The surface we are looking at is a stretch of beta strands and their neighboring loops, where exposed tryptophans and tyrosines lie among charged and polar side chains. It belongs to our target, a DUF3127 domain-containing protein from Bacteroides, and a 67-residue minibinder covers it with its second and third helices.

Here is the target: MANKASGRILMELPIKRGTTKNGKDWEKREYVMETNERYQTKMKFSLYSWDGPVDNPPKVGDKIEISFSVEAKENKGAWYNEVKAYGIDIQE

And here is the starting binder: MSEIEEMIELFAAVANRPASGDEHEAVMRDMASSALRFLRQNGGESLSESERKFLRNFYAFVKEALA

This is the structural model for those sequences.
Amino acid sequence: MANKASGRILMELPIKRGTTKNGKDWEKREYVMETNERYQTKMKFSLYSWDGPVDNPPKVGDKIEISFSVEAKENKGAWYNEVKAYGIDIQE
Amino acid sequence: MSEIEEMIELFAAVANRPASGDEHEAVMRDMASSALRFLRQNGGESLSESERKFLRNFYAFVKEALA
């Protein structure tokens, strides 16, 4: 069973973009969401698009559910967790 | 070979490619490594539609990037 979280998008962080050598565009969006848990903890997650910009990207205020993985990355002796979304559903 | 097995095979091949110094290729390799782990952990279960869509889009991206 995949890790899942639901909540509301609080903020959108700067978008990172790139193009592979064969001309294929990718986009990394990062968001901070407030979870639906009792104390409304915050979670930062990444959402990648692998064929240009996402047509209807989630917006601040949207209620969402994500499925994700957590992966630690090391940079110069410091360890950081990245939460990568593999699915996102905008709830009504 | 199932769709999940095909994805695992391709993503493993990409994740194991030697570093080229290209930042954009590094992002692709990193995602392939993460997707491989996600599939190994969750691929024996029914994946949601949004998960399938994400993985299929990334699969197509990788195949085109390697062509």

Every structure and every change in binding you will meet is computed, and none is confirmed by measurement. Each step mutates the best binder so far, which we call the parent, and is judged against it.

## Step 1: F38D

F38D is predicted to render the binder far less potent at binding the target. In the parent, this helix 2 phenylalanine rests against the target's A2 and Y86. With aspartate, the binder cannot be placed reliably, probably because a small charged group is a poor substitute for a ring on that nonpolar patch. We keep the parent.

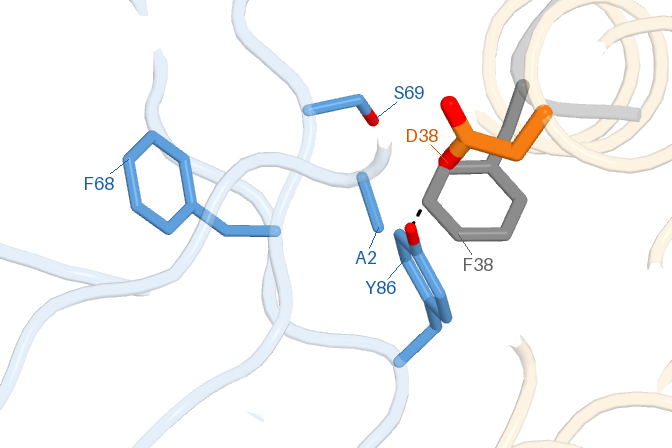
Here is F38D beside target A2 and Y86, with the old side chain gray, the new one orange and the target's residues blue. Throughout, dashed lines are the polar contacts of just the one model drawn; some don't hold up in repeat predictions, and the text doesn't count them.

## Step 2: F38S + N42V + E51V

All told, the F38S + N42V + E51V variant is expected to bind far more weakly. It removes the same ring, along with the side chains that hydrogen bond to the target's A2 backbone (binder N42) and S67 (binder E51). No convincing complex emerges, and we cannot divide the blame.

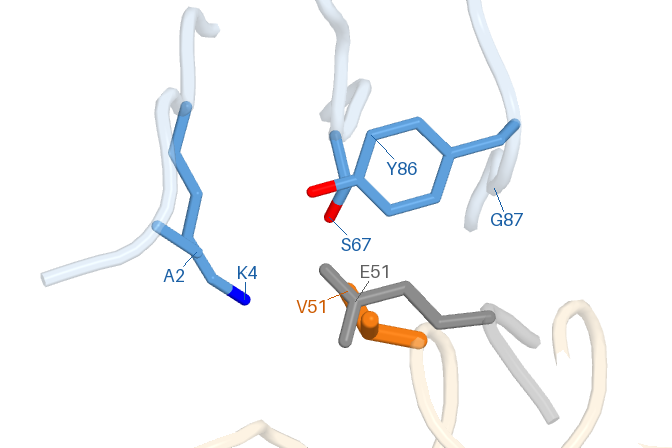
E51V is shown with target S67, Y86 and G87.

## Step 3: A19P + R37N

Assuming the binder acquires A19P + R37N, the modelled complex is about as stable as before. Binder position 19, in a loop, has no lasting target contact either way. Position 37 trades packing and a salt bridge with target E71 for a hydrogen bond, suggesting that this salt bridge is dispensable. The parent stays.

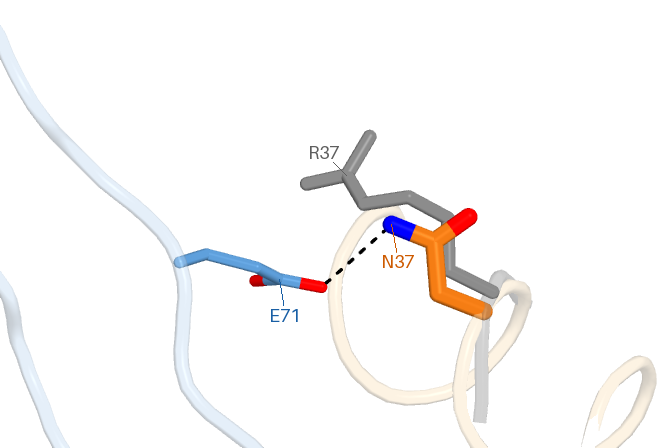
R37N appears opposite target E71.

## Step 4: E45A + L55V + A65M

Here's the takeaway for E45A + L55V + A65M: predicted binding deteriorates. The parent's E45 and A65 only graze target M1 and N22, while its L55, on helix 3, leans on target Y86. Valine may be too short to reach that ring, but with three mutations and an uncertain placement, that remains a guess.

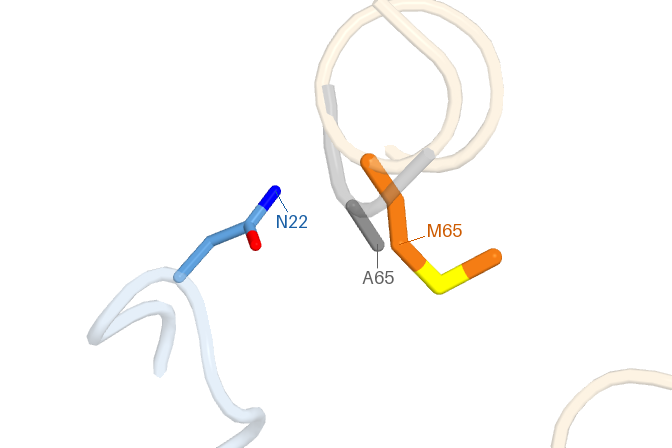
A65M is drawn next to target N22.

## Step 5: S34N + S50I

Engineered into the parent, S34N + S50I greatly loosens predicted binding. Binder S34, on helix 2, hydrogen bonds to target E71 and K84, and binder S50 sits against target G87. Either larger replacement could crowd its site, though the variant gives us no dependable structure to check.

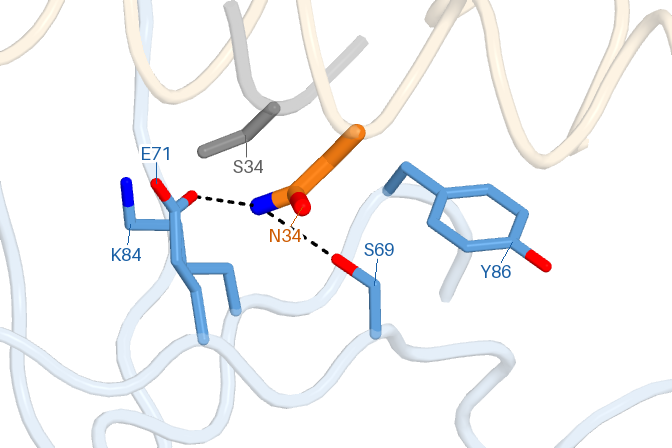
S34N is shown among target S69, E71, K84 and Y86.

## Step 6: M31L + F58R + F61M

M31L + F58R + F61M renders the binder far less potent in the prediction. All three original side chains touch target W50, with binder M31 also reaching target Y48 and Y86, and binder F61 reaching target W26. The variant finds no clear binding position, plausibly because so much hydrophobic packing is disturbed at once.

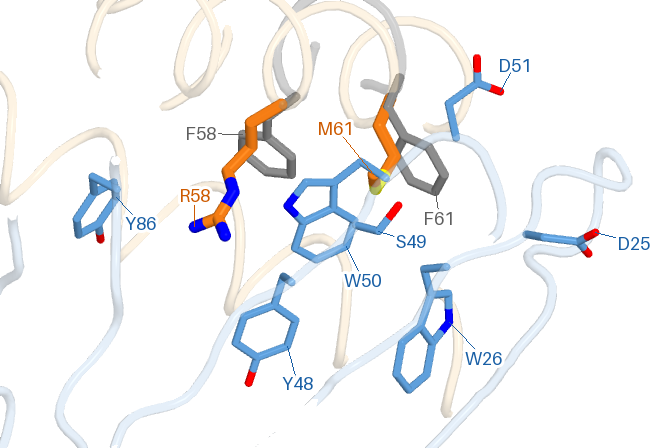
F61M and F58R appear near target W26, Y48 and W50, with the variant laid onto the parent's pose.

## Step 7: H24D

All told, the H24D variant is predicted to bind more strongly. On helix 2, the histidine lies against target G18, T19 and W26 and hydrogen bonds to that tryptophan. Aspartate keeps the bond, adds one to the backbone of target T19, and shifts its packing to target T20. A compact hydrogen bond acceptor seems to suit these strands. Elsewhere, binder N57 gains a hydrogen bond to target D51, and binder A65 meets target T20. This becomes our parent.

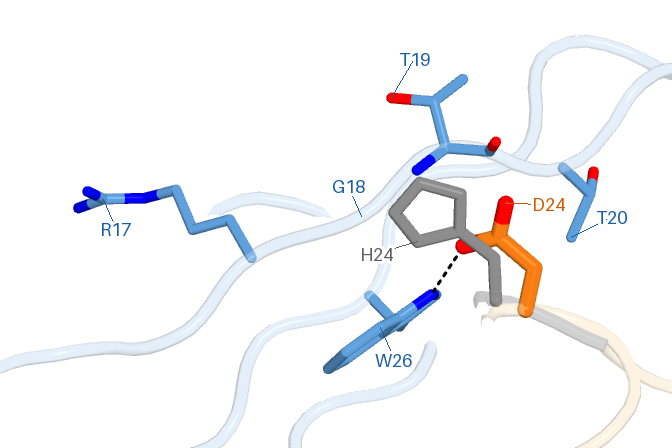
H24D is shown with target G18, T19, T20 and W26.

## Step 8: S34H + F61Y

If the binder acquires S34H + F61Y, we expect a far less stable complex. The histidine gains a hydrogen bond to target S69 but gives up serine's bond to target K84. The tyrosine bonds to target T20 and the K24 backbone but leaves target W26, and binder V27 comes off target W50. The new polar contacts apparently fail to repay the losses, though either mutation could be responsible. We discard both.

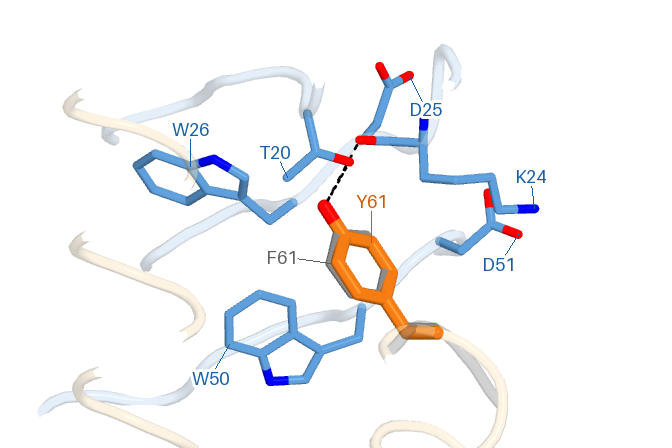
F61Y is drawn among target T20, K24, W26 and W50.

## Step 9: F61L

The takeaway for F61L is that computed binding deteriorates sharply. Leucine at this helix 3 position still reaches target T20, K24 and W50, but misses W26. The binder's D24 and A65 also lose their packing against target T20. Being hydrophobic is apparently not enough here; the phenyl ring may be needed to span both tryptophans.

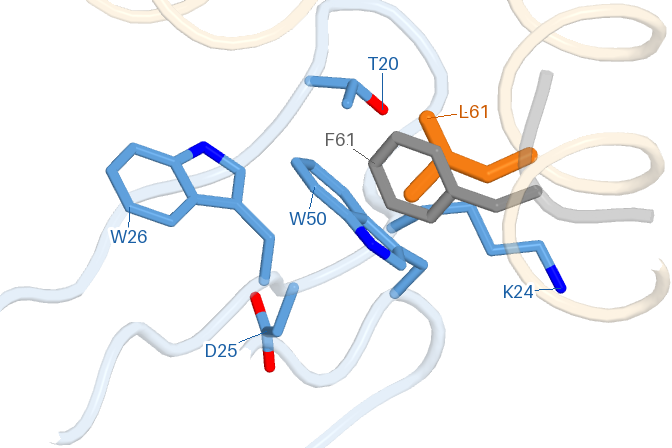
F61L appears with target T20, K24, W26 and W50.

## Step 10: S34K

Built into the parent, the S34K mutation is predicted to loosen binding greatly. Serine bridges target E71 and K84, whereas the lysine variant has no trustworthy placement. You might hope for a salt bridge to that glutamate, but a long, positive side chain probably fits badly so close to the target's own lysine.

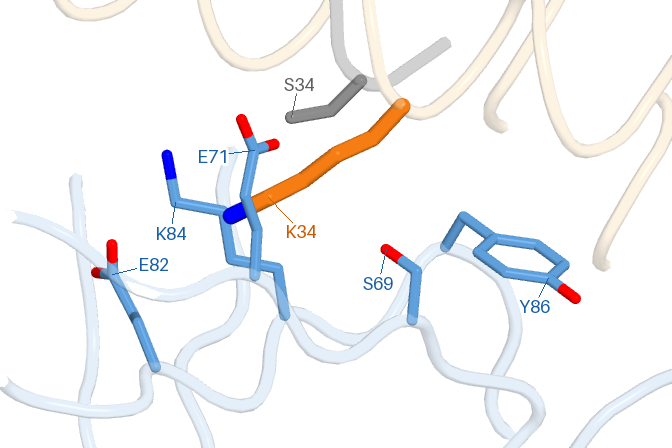
S34K is shown near target E71, E82 and K84.

## Step 11: N57D + E64D

N57D + E64D leaves the binder's predicted potency about where it was. On helix 3, position 57 loses its hydrogen bond to target D51, and position 64 loses its salt bridge to target K24 while still touching it. The contacts do not explain why this costs so little. Neither mutation is carried forward.

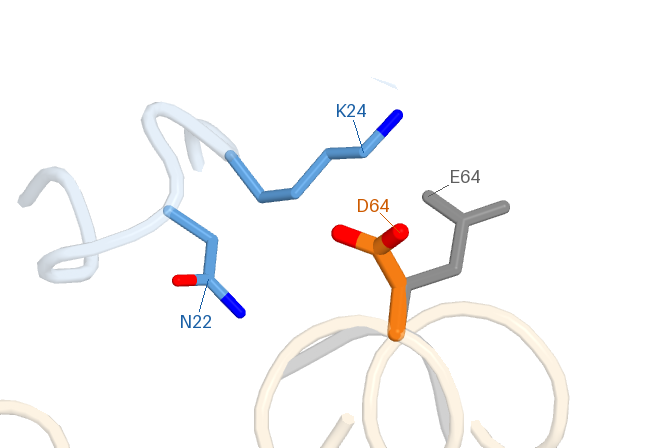
E64D is drawn beside target N22 and K24.

## Step 12: F61E

All told, the F61E variant binds far more weakly in the model. Glutamate stays against target K24 and W50, loses T20 and W26, and brings its negative charge close to target D51. Lost aromatic packing and charge repulsion probably both contribute.

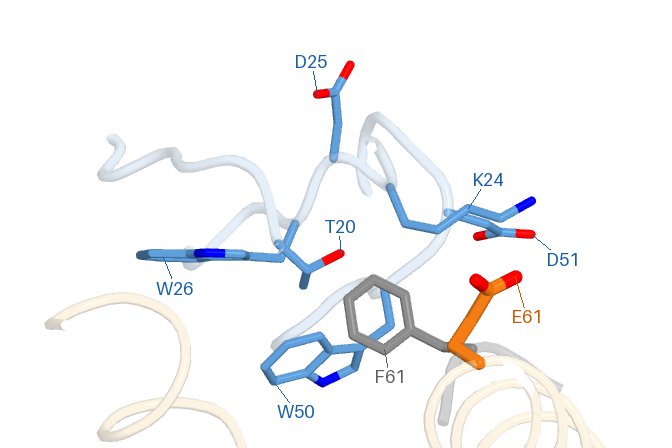
F61E appears among target K24, W26, W50 and D51.

## Step 13: M31W + S34D + F61M

Assuming the binder takes on M31W + S34D + F61M, the complex is expected to be far less stable. We are putting a bulky ring where methionine fits against target Y48, W50 and Y86, an acid where serine bonds to target E71, and a flexible chain where phenylalanine spans the tryptophans. Any of these could hurt, and no reliable structure tells us which.

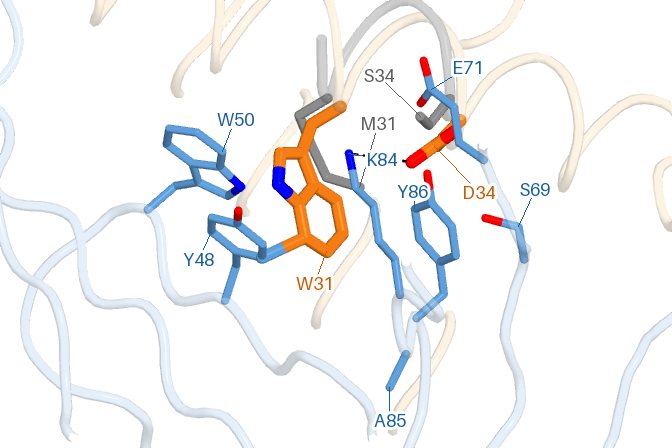
M31W and S34D are shown with target Y48, W50, E71, K84 and Y86.

## Step 14: S50N + K53R

Here's the takeaway for S50N + K53R: predicted binding improves. On helix 3, serine simply rests against target G87, while asparagine hydrogen bonds to the backbone of target I88. Binder position 53 has no persistent target contact before or after. The amide's longer reach is therefore the likelier explanation, although neither mutation is tested alone. Both join H24D in the parent.

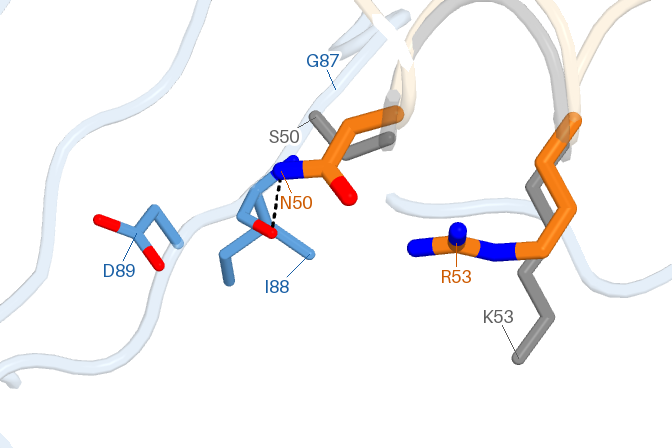
S50N and K53R are drawn with target G87, I88 and D89.

## Step 15: F38Y + L55F + N57R

Engineered into the parent, F38Y + L55F + N57R tightens predicted binding. Binder Y38 keeps the contacts with target A2 and Y86, and binder F55 stays on that same tyrosine, although binder residues 31, 34 and 35 lose contacts with it.

The striking change is at binder position 57. Asparagine engages only target D51, but arginine hydrogen bonds to the target's S49 and the backbone of its W50, D51 and P53, lies against W50, and forms a salt bridge with its D55. A long, positive hydrogen bond donor looks well matched to this acidic loop, though we cannot separate its effect from the other two. All three go forward.

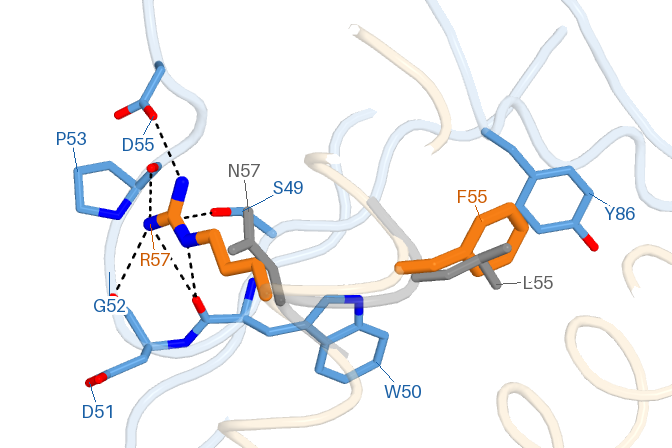
N57R and L55F appear with target S49, W50, D51, P53, D55 and Y86.

## Step 16: R57Y + F58P

R57Y + F58P is predicted to render the binder far less potent. Tyrosine merely brushes target D51, and the arginine's whole network disappears. Proline still touches target W50, but it lacks both the aromatic ring and the backbone NH that a helix relies on. Either change could be costly, so we keep the parent.

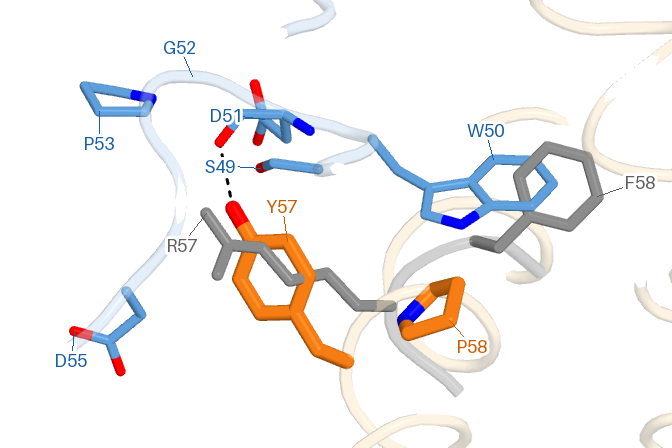
R57Y and F58P are shown beside target S49, W50, D51 and D55.

## What this target asks of a binder

Our best design is the one from step 15. It carries H24D + F38Y + S50N + K53R + L55F + N57R and is predicted to bind far better than the starting binder, with a confidently modelled interface.

Here is its sequence: MSEIEEMIELFAAVANRPASGDEDEAVMRDMASSALRYLRQNGGESLSENERRFFRRFYAFVKEALA

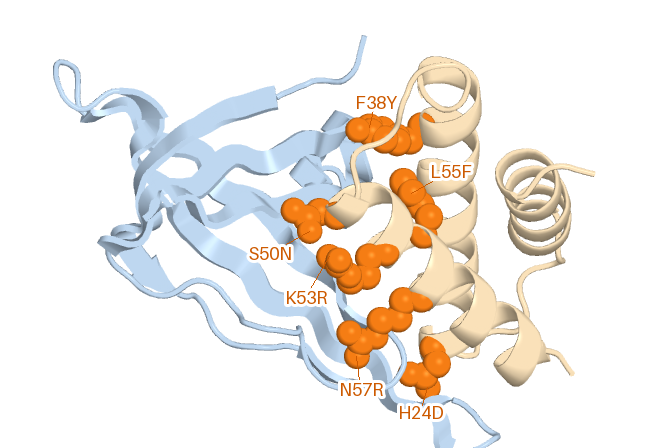
The whole final complex shows the target in pale blue and the binder in pale orange, with side chains that differ from the start as orange spheres.

So what do the predictions favor? First, a hydrophobic face over the target's W26, Y48, W50 and Y86, supplied here by binder V27, M31, Y38, F54, F55, F58 and F61. The evidence is clearest for phenylalanine at 61, where it touches both tryptophans, and for an aromatic ring at 38.

Second, they favor well-fitted polar groups around that face. On the binder, that means a small serine at 34 between target E71 and K84, and aspartate at 24 beside target T19 and W26. It probably also means asparagine at 50 and arginine at 57, although each arrives with other mutations. Notice that every improving step adds a hydrogen bond to the target's backbone, while the salt bridges from binder positions 37 and 64 appear negotiable.

Finally, the predictions warn against putting an acid at binder position 38 or 61, shrinking the ring at 61 to an aliphatic chain, or enlarging the serine at 34. More tentatively, they argue for keeping arginine and proline out of position 58, where phenylalanine covers the target's W50.